Q: A lone tyrosine stands out at this site, on a helix beside a stretch of strand. It belongs to the target, an AsnC family transcriptional regulator from a Marinimicrobia bacterium.

The target sequence is: MQIDRTDKGILSELQSNARITNTELAKRVNLSPSSTLERVKKLEASGIIQQYVTLLNTKKAGYTCITFVEVTLARHGETPVKNFFKSITDMDEVLECHHITGEGDFLLKIATRDIPHYDELILHGLSALSNVQHLKTSVILSTFKHQTQLPI

The starting binder, a 90-residue minibinder, is: MSKFERFKENFPYANLIIYHIRPGYRIEINGNISEERYLRFKNYLLRRAEREGLEVEVKRGKNKVIIDAPEKDALKILELILSFSEEESQ

In silico complex, binder last:
């Protein structure tokens, strides 16, 4: 699917405010409401619009300990890696899991309510996995920017 | 004041890194920390750890403070580190 300038405008507006009405969106991209709706449906069907979500203030939601955890596995291969991913999928506190370049194998973003919760996750979650060799945690002390928008 | 705000106040511009190195934890405070602040922190942590029956080792590396604790004590040691204030040294 090719996206044109108008589609980029729609994506830009939706990334800024997904609750925008179709009528207001149409005004902003200089289209009729019906044409705008058709384009949005095509963008959704194509999968470039993956989902609509709400961002929460982590502190107000009670999540005071946000960390990045670099994981080094002891064994590498299809089966050990698949088992690691399955374990991570079952941990709701793990917001992101990335296979990375560098000294570690994976980078996780983890949100916990507090330090005791983080420690429990490490002891009874990540460290208990038989293939985990090292964990290195970087604690987020402050977040100055939290943006999900792509500059299309 | 949150524990992370207190940490930032007492170790401005430092980073906090935690390694789970069996059978324990290594916690690093990475940054430019004066000898005076290091000694006050070390004395605070060792005194509090002794009082509470916790095992800990504190040493200084280049531009870092290294804190090693066994797994059984690591959580409490981390909480003590985050509670440090130069005004509360005992």
């Amino acid at each position: 699917m090719q996206i044109d300038r108008t589609d980029k405008g729609i994506l830009s507006e939706l990334q800024s405010n997904a609750r925008i009405t179709n009528t207001e969106l149409a005004k902003r991209v200089n289209l009729s409401p019906s044409s705008t709706l058709e384009r949005v449906k095509k963008l959704e069907a194509s999968g470039i619009i993956q989902q609509y979500v709400t961002l929460l203030n982590t502190k107000k939601a009670g999540y005071t300990c946000i960390t990045f955890v670099e994981v080094t596995l002891a064994r590498h291969g299809e089966t050990p890696v698949k088992n690691f991913f399955k374990s991570i999928t079952d941990m709701d506190e793990v917001l992101e899991c990335h296979h990375i370049t560098g000294e570690g194998d994976f980078l996780l973003k983890i949100a916990t309510r507090d330090i005791p919760h983080y420690d429990e996750l490490i002891l009874h979650g990540l460290s208990a996995l038989s293939n985990v060799q090292h964990l290195k945690t970087s604690v987020i002390l402050s977040t100055f920017k939290h943006q999900t928008q792509l500059p299309i | 004041m949150s524990k992370f705000e207190r940490f930032k106040e007492n170790f401005p511009y430092a980073n906090l890194i935690i390694y789970h190195i069996r059978p324990g934890y290594r916690i690093e405070i990475n940054g430019n920390i004066s000898e005076e602040r290091y000694l006050r922190f070390k004395n605070y942590l060792l005194r509090r750890a002794e009082r509470e029956g916790l095992e800990v080792e504190v040493k200084r590396g280049k531009n870092k403070v290294i804190i090693d604790a066994p797994e059984k004590d690591a959580l409490k040691i981390l909480e003590l580190i985050l509670s440090f204030s130069e005004e509360e040294s005992q």

What kind of evidence is there?

A: Every structure and binding outcome here is a computer prediction, not a measurement. The starting binder has no reliably modelled position on the target, and it serves as the current lead until a mutant outranks it.

Q: Is the binder with leucine in place of Phe4 and phenylalanine in place of Ile21 predicted to be stronger?

A: Yes, stronger, and it becomes the current lead. A defined complex appears, with Leu4 in the binder's first helix against target Val139, and Phe21 in its first strand against target His134. Leucine may fit that greasy patch better than a rigid ring, though either change could be responsible.

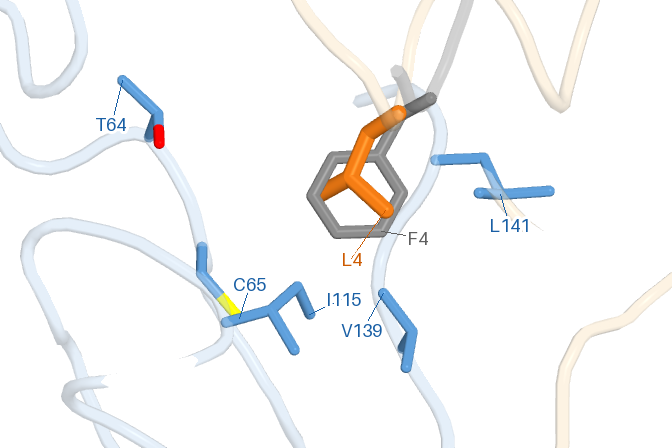
Leucine in place of Phe4 near target Cys65, Ile115 and Val139, with the old side chain gray, the new one orange and target residues blue. Throughout, dashed lines are the polar contacts of just the one model drawn; the discussion ignores those that don't recur across predictions.

Q: Better, worse or a tie: what is the prediction for valine in place of Leu4, tyrosine in place of Glu5 and leucine in place of Tyr19?

A: Worse, so the current lead stays. There, Leu4 touches target Val139, Glu5 forms a salt bridge with target Lys59, and Tyr19 lies against target Lys136. The mutant has no dependable placement, perhaps because valine has less reach and tyrosine lacks the negative charge.

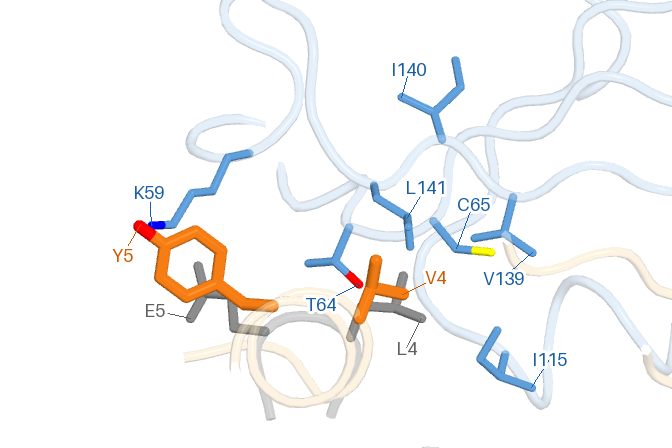
Valine in place of Leu4 and tyrosine in place of Glu5, near target Lys59 and Val139.

Q: True or false: serine in place of Lys8, with threonine in place of both Ile17 and Arg22, is expected to favor binding.

A: False; it is expected to disfavor binding, and is dropped. Lys8 normally touches target Leu141 and hydrogen-bonds to Ser142, Ile17 meets target Lys136, and Arg22 bonds to the backbone of target Ser127. The small polar replacements may not span those gaps, and the complex becomes uncertain.

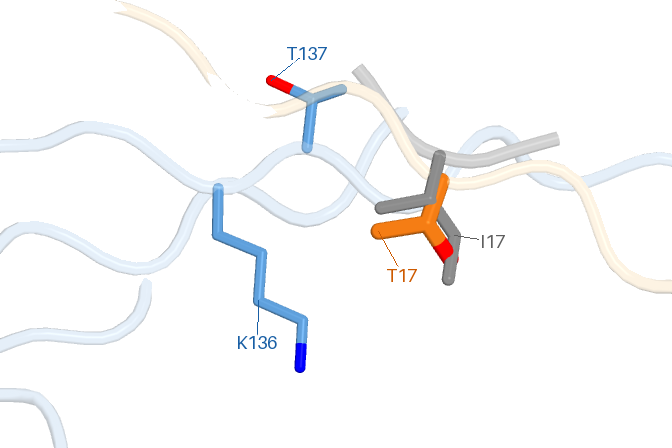
Threonine in place of Ile17, near target Lys136 and Thr137.

Q: What happens to predicted binding with phenylalanine in place of Leu4, tyrosine in place of Ile18 and arginine in place of Tyr19?

A: It gets weaker, with no settled arrangement, so the current lead holds. Ile18 ordinarily pairs its backbone with target Thr137, between contacts from Leu4 to target Val139 and Tyr19 to target Lys136. The new rings may crowd the interface, and arginine may repel that lysine.

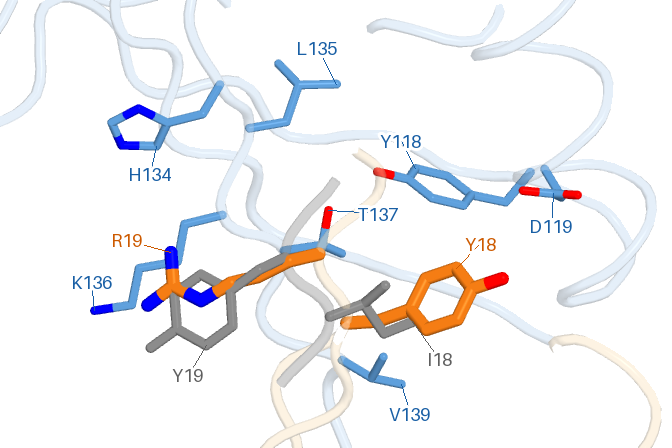
Tyrosine in place of Ile18 and arginine in place of Tyr19, near target Tyr118, Lys136 and Thr137.

Q: Do phenylalanine in place of Leu16, asparagine in place of His20 and tryptophan in place of Leu82 make a stronger binder in the model?

A: No, a weaker one, which is set aside. In the current lead, Leu16 and His20 pair backbones with target Val139 and Leu135. His20 also touches target Ile122 and bonds to Ser127, while Leu82 in the third helix meets target Ile115. The mutant cannot be placed reliably, possibly from added bulk or the missing histidine ring.

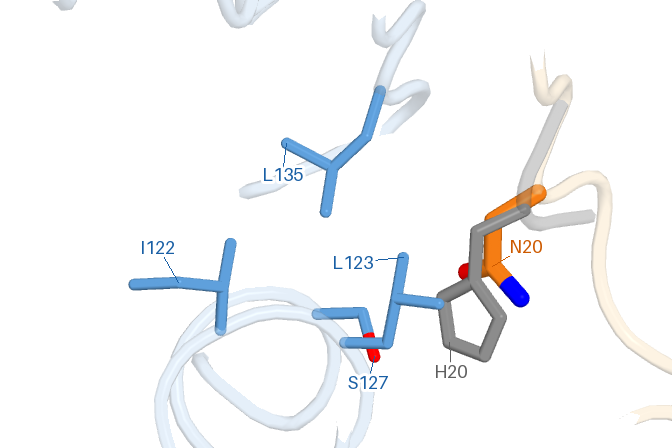
Asparagine in place of His20, near target Ile122, Ser127 and Leu135.

Q: Is threonine in place of both Leu4 and Ile18 predicted to be better, worse or a tie?

A: Worse, and neither change is kept. Leu4's contact with target Val139 and Ile18's backbone bond to target Thr137 give way to an uncertain complex. Threonine suits strands, but it is probably too small or polar for one or both positions.

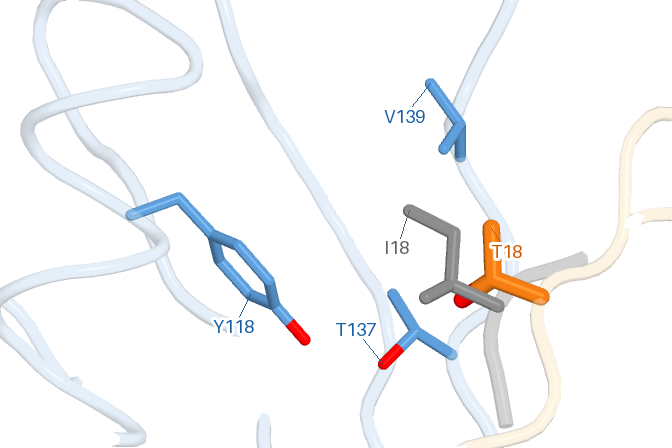
Threonine in place of Ile18, near target Tyr118, Thr137 and Val139.

Q: True or false: the model favors binding with phenylalanine in place of Leu4 and leucine in place of both Lys8 and His20.

A: False; it disfavors binding, and the current lead remains. No clear placement survives. Leucine cannot make the side-chain hydrogen bonds from Lys8 to target Ser142 or His20 to target Ser127, and the ring may fit poorly beside target Val139.

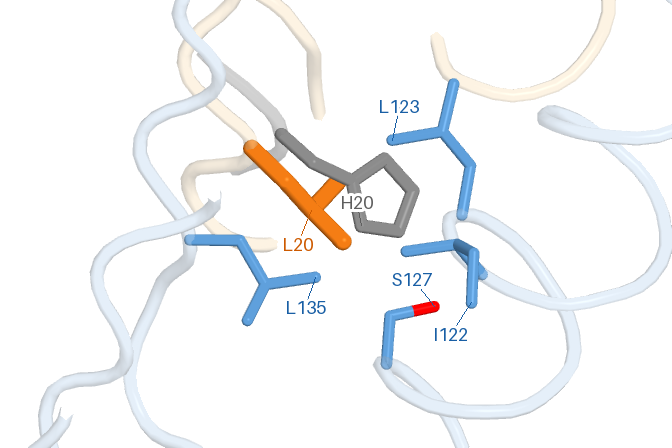
Leucine in place of His20, near target Ile122, Ser127 and Leu135.

Q: How does predicted binding respond to lysine in place of Arg22 and methionine in place of Glu79?

A: It improves, and both changes enter the current lead. Lys22, in a loop, keeps arginine's bond to the backbone of target Ser127 and also rests against that residue. Glu79 only grazes target Pro116, whereas Met79 settles against target Ile115. A nonpolar neighbor plausibly suits that isoleucine, though the credit cannot be divided.

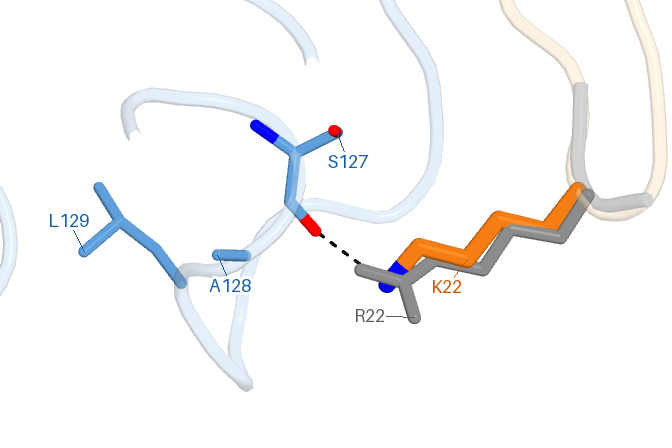
Lysine in place of Arg22, near target Ser127, Ala128 and Leu129.

Q: Is a mutant with alanine in place of Asn15 and glycine in place of Pro23 expected to bind more strongly?

A: Yes, and it takes over as the current lead. Asn15 only brushes target Val139, and neither Pro23 nor the new residues have a lasting contact. Elsewhere, Ile17 gains target Ser138, while Phe21 leaves target His134 and Lys22 leaves target Ser127. A freer loop may let the strand resettle, but the contacts don't clearly explain the gain.

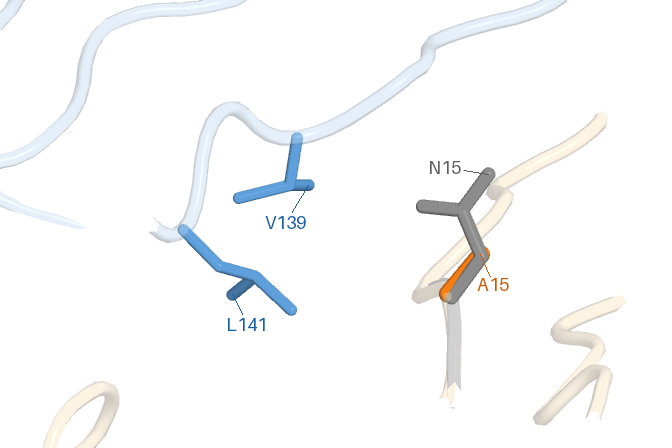
Alanine in place of Asn15, near target Val139 and Leu141.

Q: Which prediction fits isoleucine in place of Phe7, arginine in place of Lys8 and aspartate in place of Glu71: better, worse or a tie?

A: Much worse, so it is discarded. Phe7 lies against target Leu141, which isoleucine scarcely reaches. Arg8 still touches Leu141 and bonds to target Ser142, but lacks lysine's bond to the Leu141 backbone. The shorter Asp71 loses target Leu123. New contacts from Leu4 to target Cys65 and Ile115, and from Ile18 to target Val139, apparently cannot compensate.

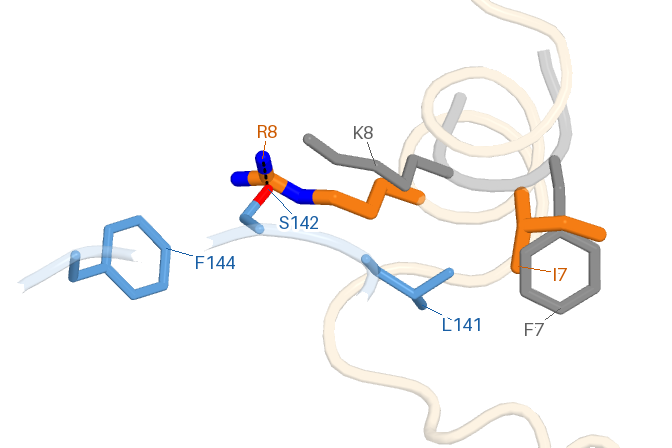
Arginine in place of Lys8 and isoleucine in place of Phe7, near target Leu141, Ser142 and Phe144.

Q: True or false: isoleucine in place of Lys8 and phenylalanine in place of Leu82 are predicted to help binding.

A: False; they are predicted to hinder it, and are not kept. Phe82 meets target Ile115 as leucine does. Ile8 still touches target Leu141 but loses the hydrogen bonds to its backbone and to Ser142, which suggests lysine's amino group matters.

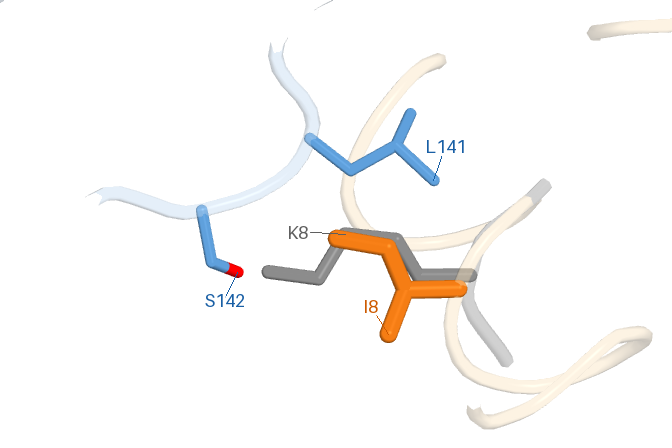
Isoleucine in place of Lys8, near target Leu141 and Ser142.

Q: What becomes of modelled binding with valine in place of Ile18 and tyrosine in place of Leu75?

A: It gets much weaker, leaving the current lead in place. Val18 keeps the backbone bond to target Thr137, and Tyr75, like leucine, touches target Pro116 and Asp119. Met79 does lose target Pro116, perhaps because the ring displaces the third helix, but the contacts hardly explain so large a drop.

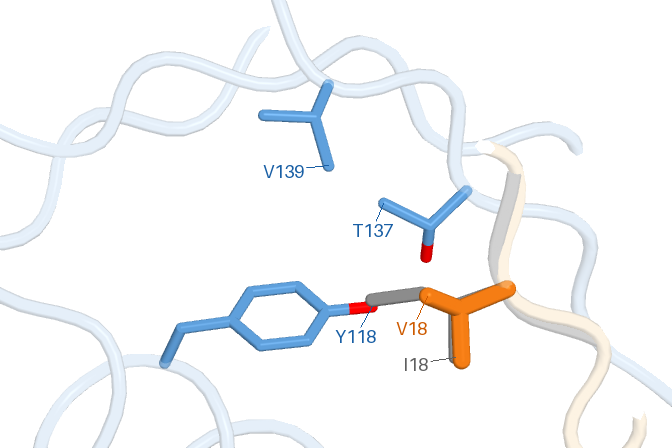
Valine in place of Ile18, near target Tyr118, Thr137 and Val139.

Q: With glutamate in place of Lys3, glycine in place of Tyr13 and lysine in place of Arg37, is the binder predicted to be stronger?

A: Yes, stronger, and all three pass into the current lead. These positions, in the first helix, a loop and the second helix, have no consistent target contact before or after. Any effect through the binder's fold or charge is conjecture.

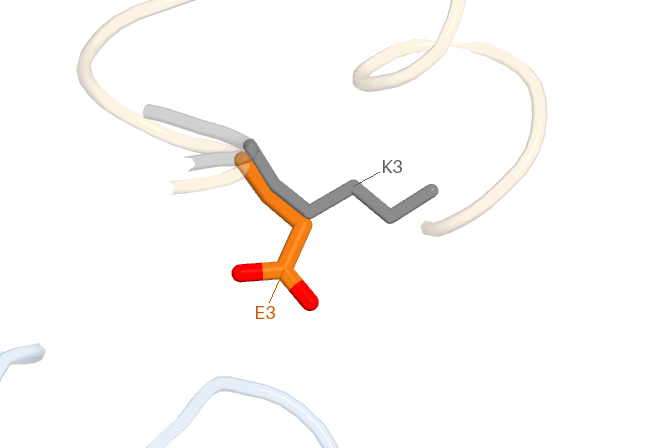
Glutamate in place of Lys3, with no target residue close enough to draw.

Q: Better, worse or a tie in the model: isoleucine in place of Val65 and alanine in place of Ser83?

A: A tie, so the current lead is unchanged. Neither position, in the binder's fourth strand and third helix, engages the target before or after, which may be why these modest changes matter little.

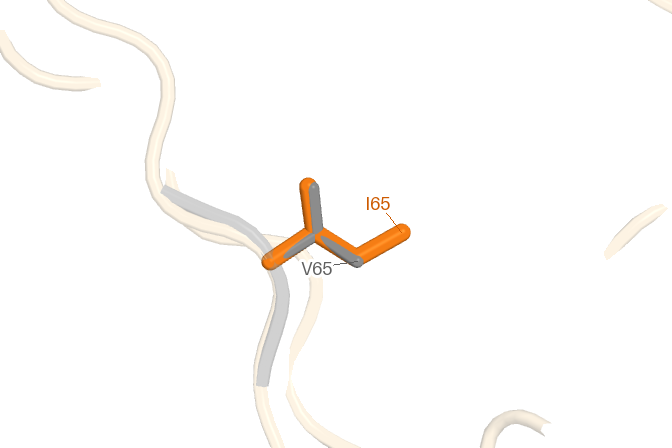
Isoleucine in place of the binder's Val65, with no target residue close enough to draw.

Q: True or false: valine in place of Tyr25, asparagine in place of Glu88 and alanine in place of Ser89 are expected to favor binding.

A: True, and this mutant becomes the current lead. Val25, in the second strand, gives up tyrosine's hydrogen bond to target Asp119, and Glu71 loses target Leu123. The two tail positions make no regular contact either way. The lost contacts seem dispensable, but the gain is unexplained.

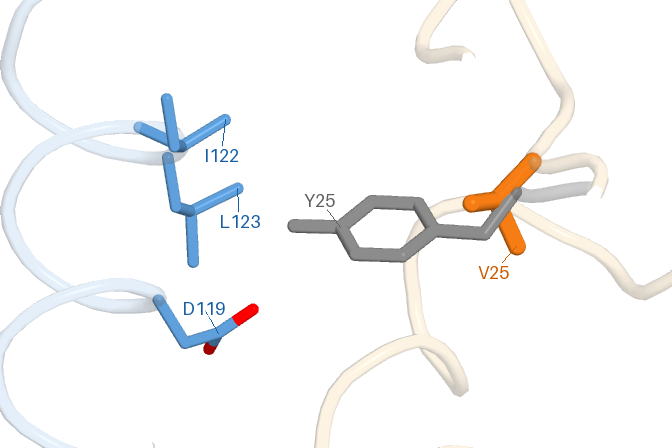
Valine in place of Tyr25, near target Asp119, Ile122 and Leu123.

Q: Where does predicted binding go with phenylalanine in place of Tyr19, leucine in place of His20 and valine in place of Leu78?

A: It falls sharply, and the changes are dropped. Phe19 keeps the contact with target Lys136. Leu20 stays paired with target Leu135 but trades histidine's contacts with Tyr118 and Ile122 for Leu123 and Ser127. Ile18 also loses target Tyr118, and Val78 hardly reaches target Ile115, which Leu78 covers. A looser hold on the target's helix is a plausible cause.

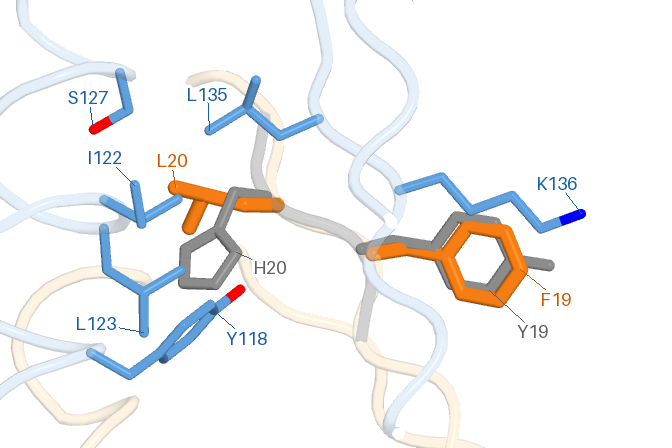
Leucine in place of His20 and phenylalanine in place of Tyr19, near target Tyr118, Ile122, Leu135 and Lys136.

Q: Do aspartate in place of Gly13 and tyrosine in place of His20 give a stronger predicted binder?

A: No, a weaker one, so the current lead stands. Tyr20 keeps histidine's contacts with target Tyr118, Ile122 and Leu135, including the backbone pairing, and position 13 stays clear of the target. The contacts leave this unexplained; the ring may be too large, or the loop may prefer glycine.

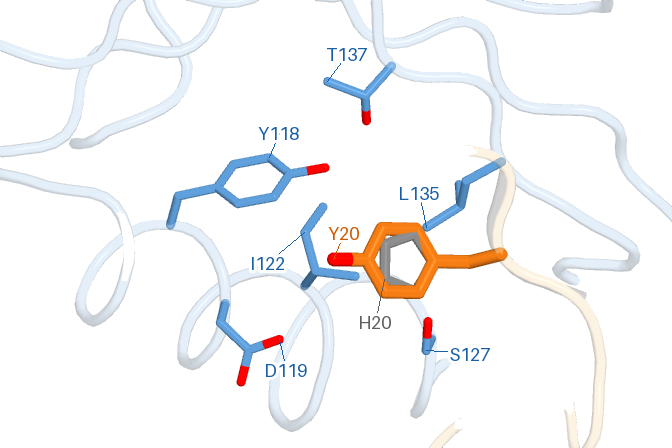
Tyrosine in place of His20, near target Tyr118, Ile122 and Leu135.

Q: Which design comes out best overall?

A: The current lead, with a confidently modelled interface and far better predicted binding than the start. It carries Glu3, Leu4, Gly13, Ala15, Phe21, Lys22, Gly23, Val25, Lys37, Met79, Asn88 and Ala89.

Its sequence is: MSELERFKENFPGAALIIYHFKGGVRIEINGNISEEKYLRFKNYLLRRAEREGLEVEVKRGKNKVIIDAPEKDALKILMLILSFSEENAQ

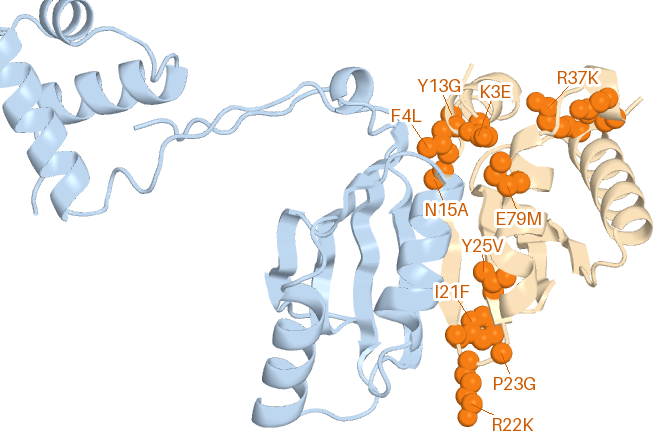
The whole final complex, with the target pale blue, the binder pale orange and side chains that differ from the start as orange spheres.

Q: What does this target want from a binder?

A: The predictions favor a strand that pairs with the target's, through binder Leu16, Ile18 and His20 opposite target Val139, Thr137 and Leu135. Isoleucine at 18 and histidine at 20 also meet target Tyr118, while Ile17 and Tyr19 flank target Lys136.

In the binder's first helix, they favor leucine at 4 against target Cys65, Ile115 and Val139, an acid at 5 for target Lys59, an aromatic ring at 7 against target Leu141, and lysine at 8 to bond with Ser142 and the Leu141 backbone. In the third helix, they favor flexible nonpolar side chains, Leu75, Leu78, Met79 and Leu82, around target Ile115.

Changes always come in groups here, so no single preference is proven. Still, the predictions argue against shrinking these side chains, putting bulky rings at 4, 75 or 82, and replacing Lys8, Ile18 or His20, even with close relatives.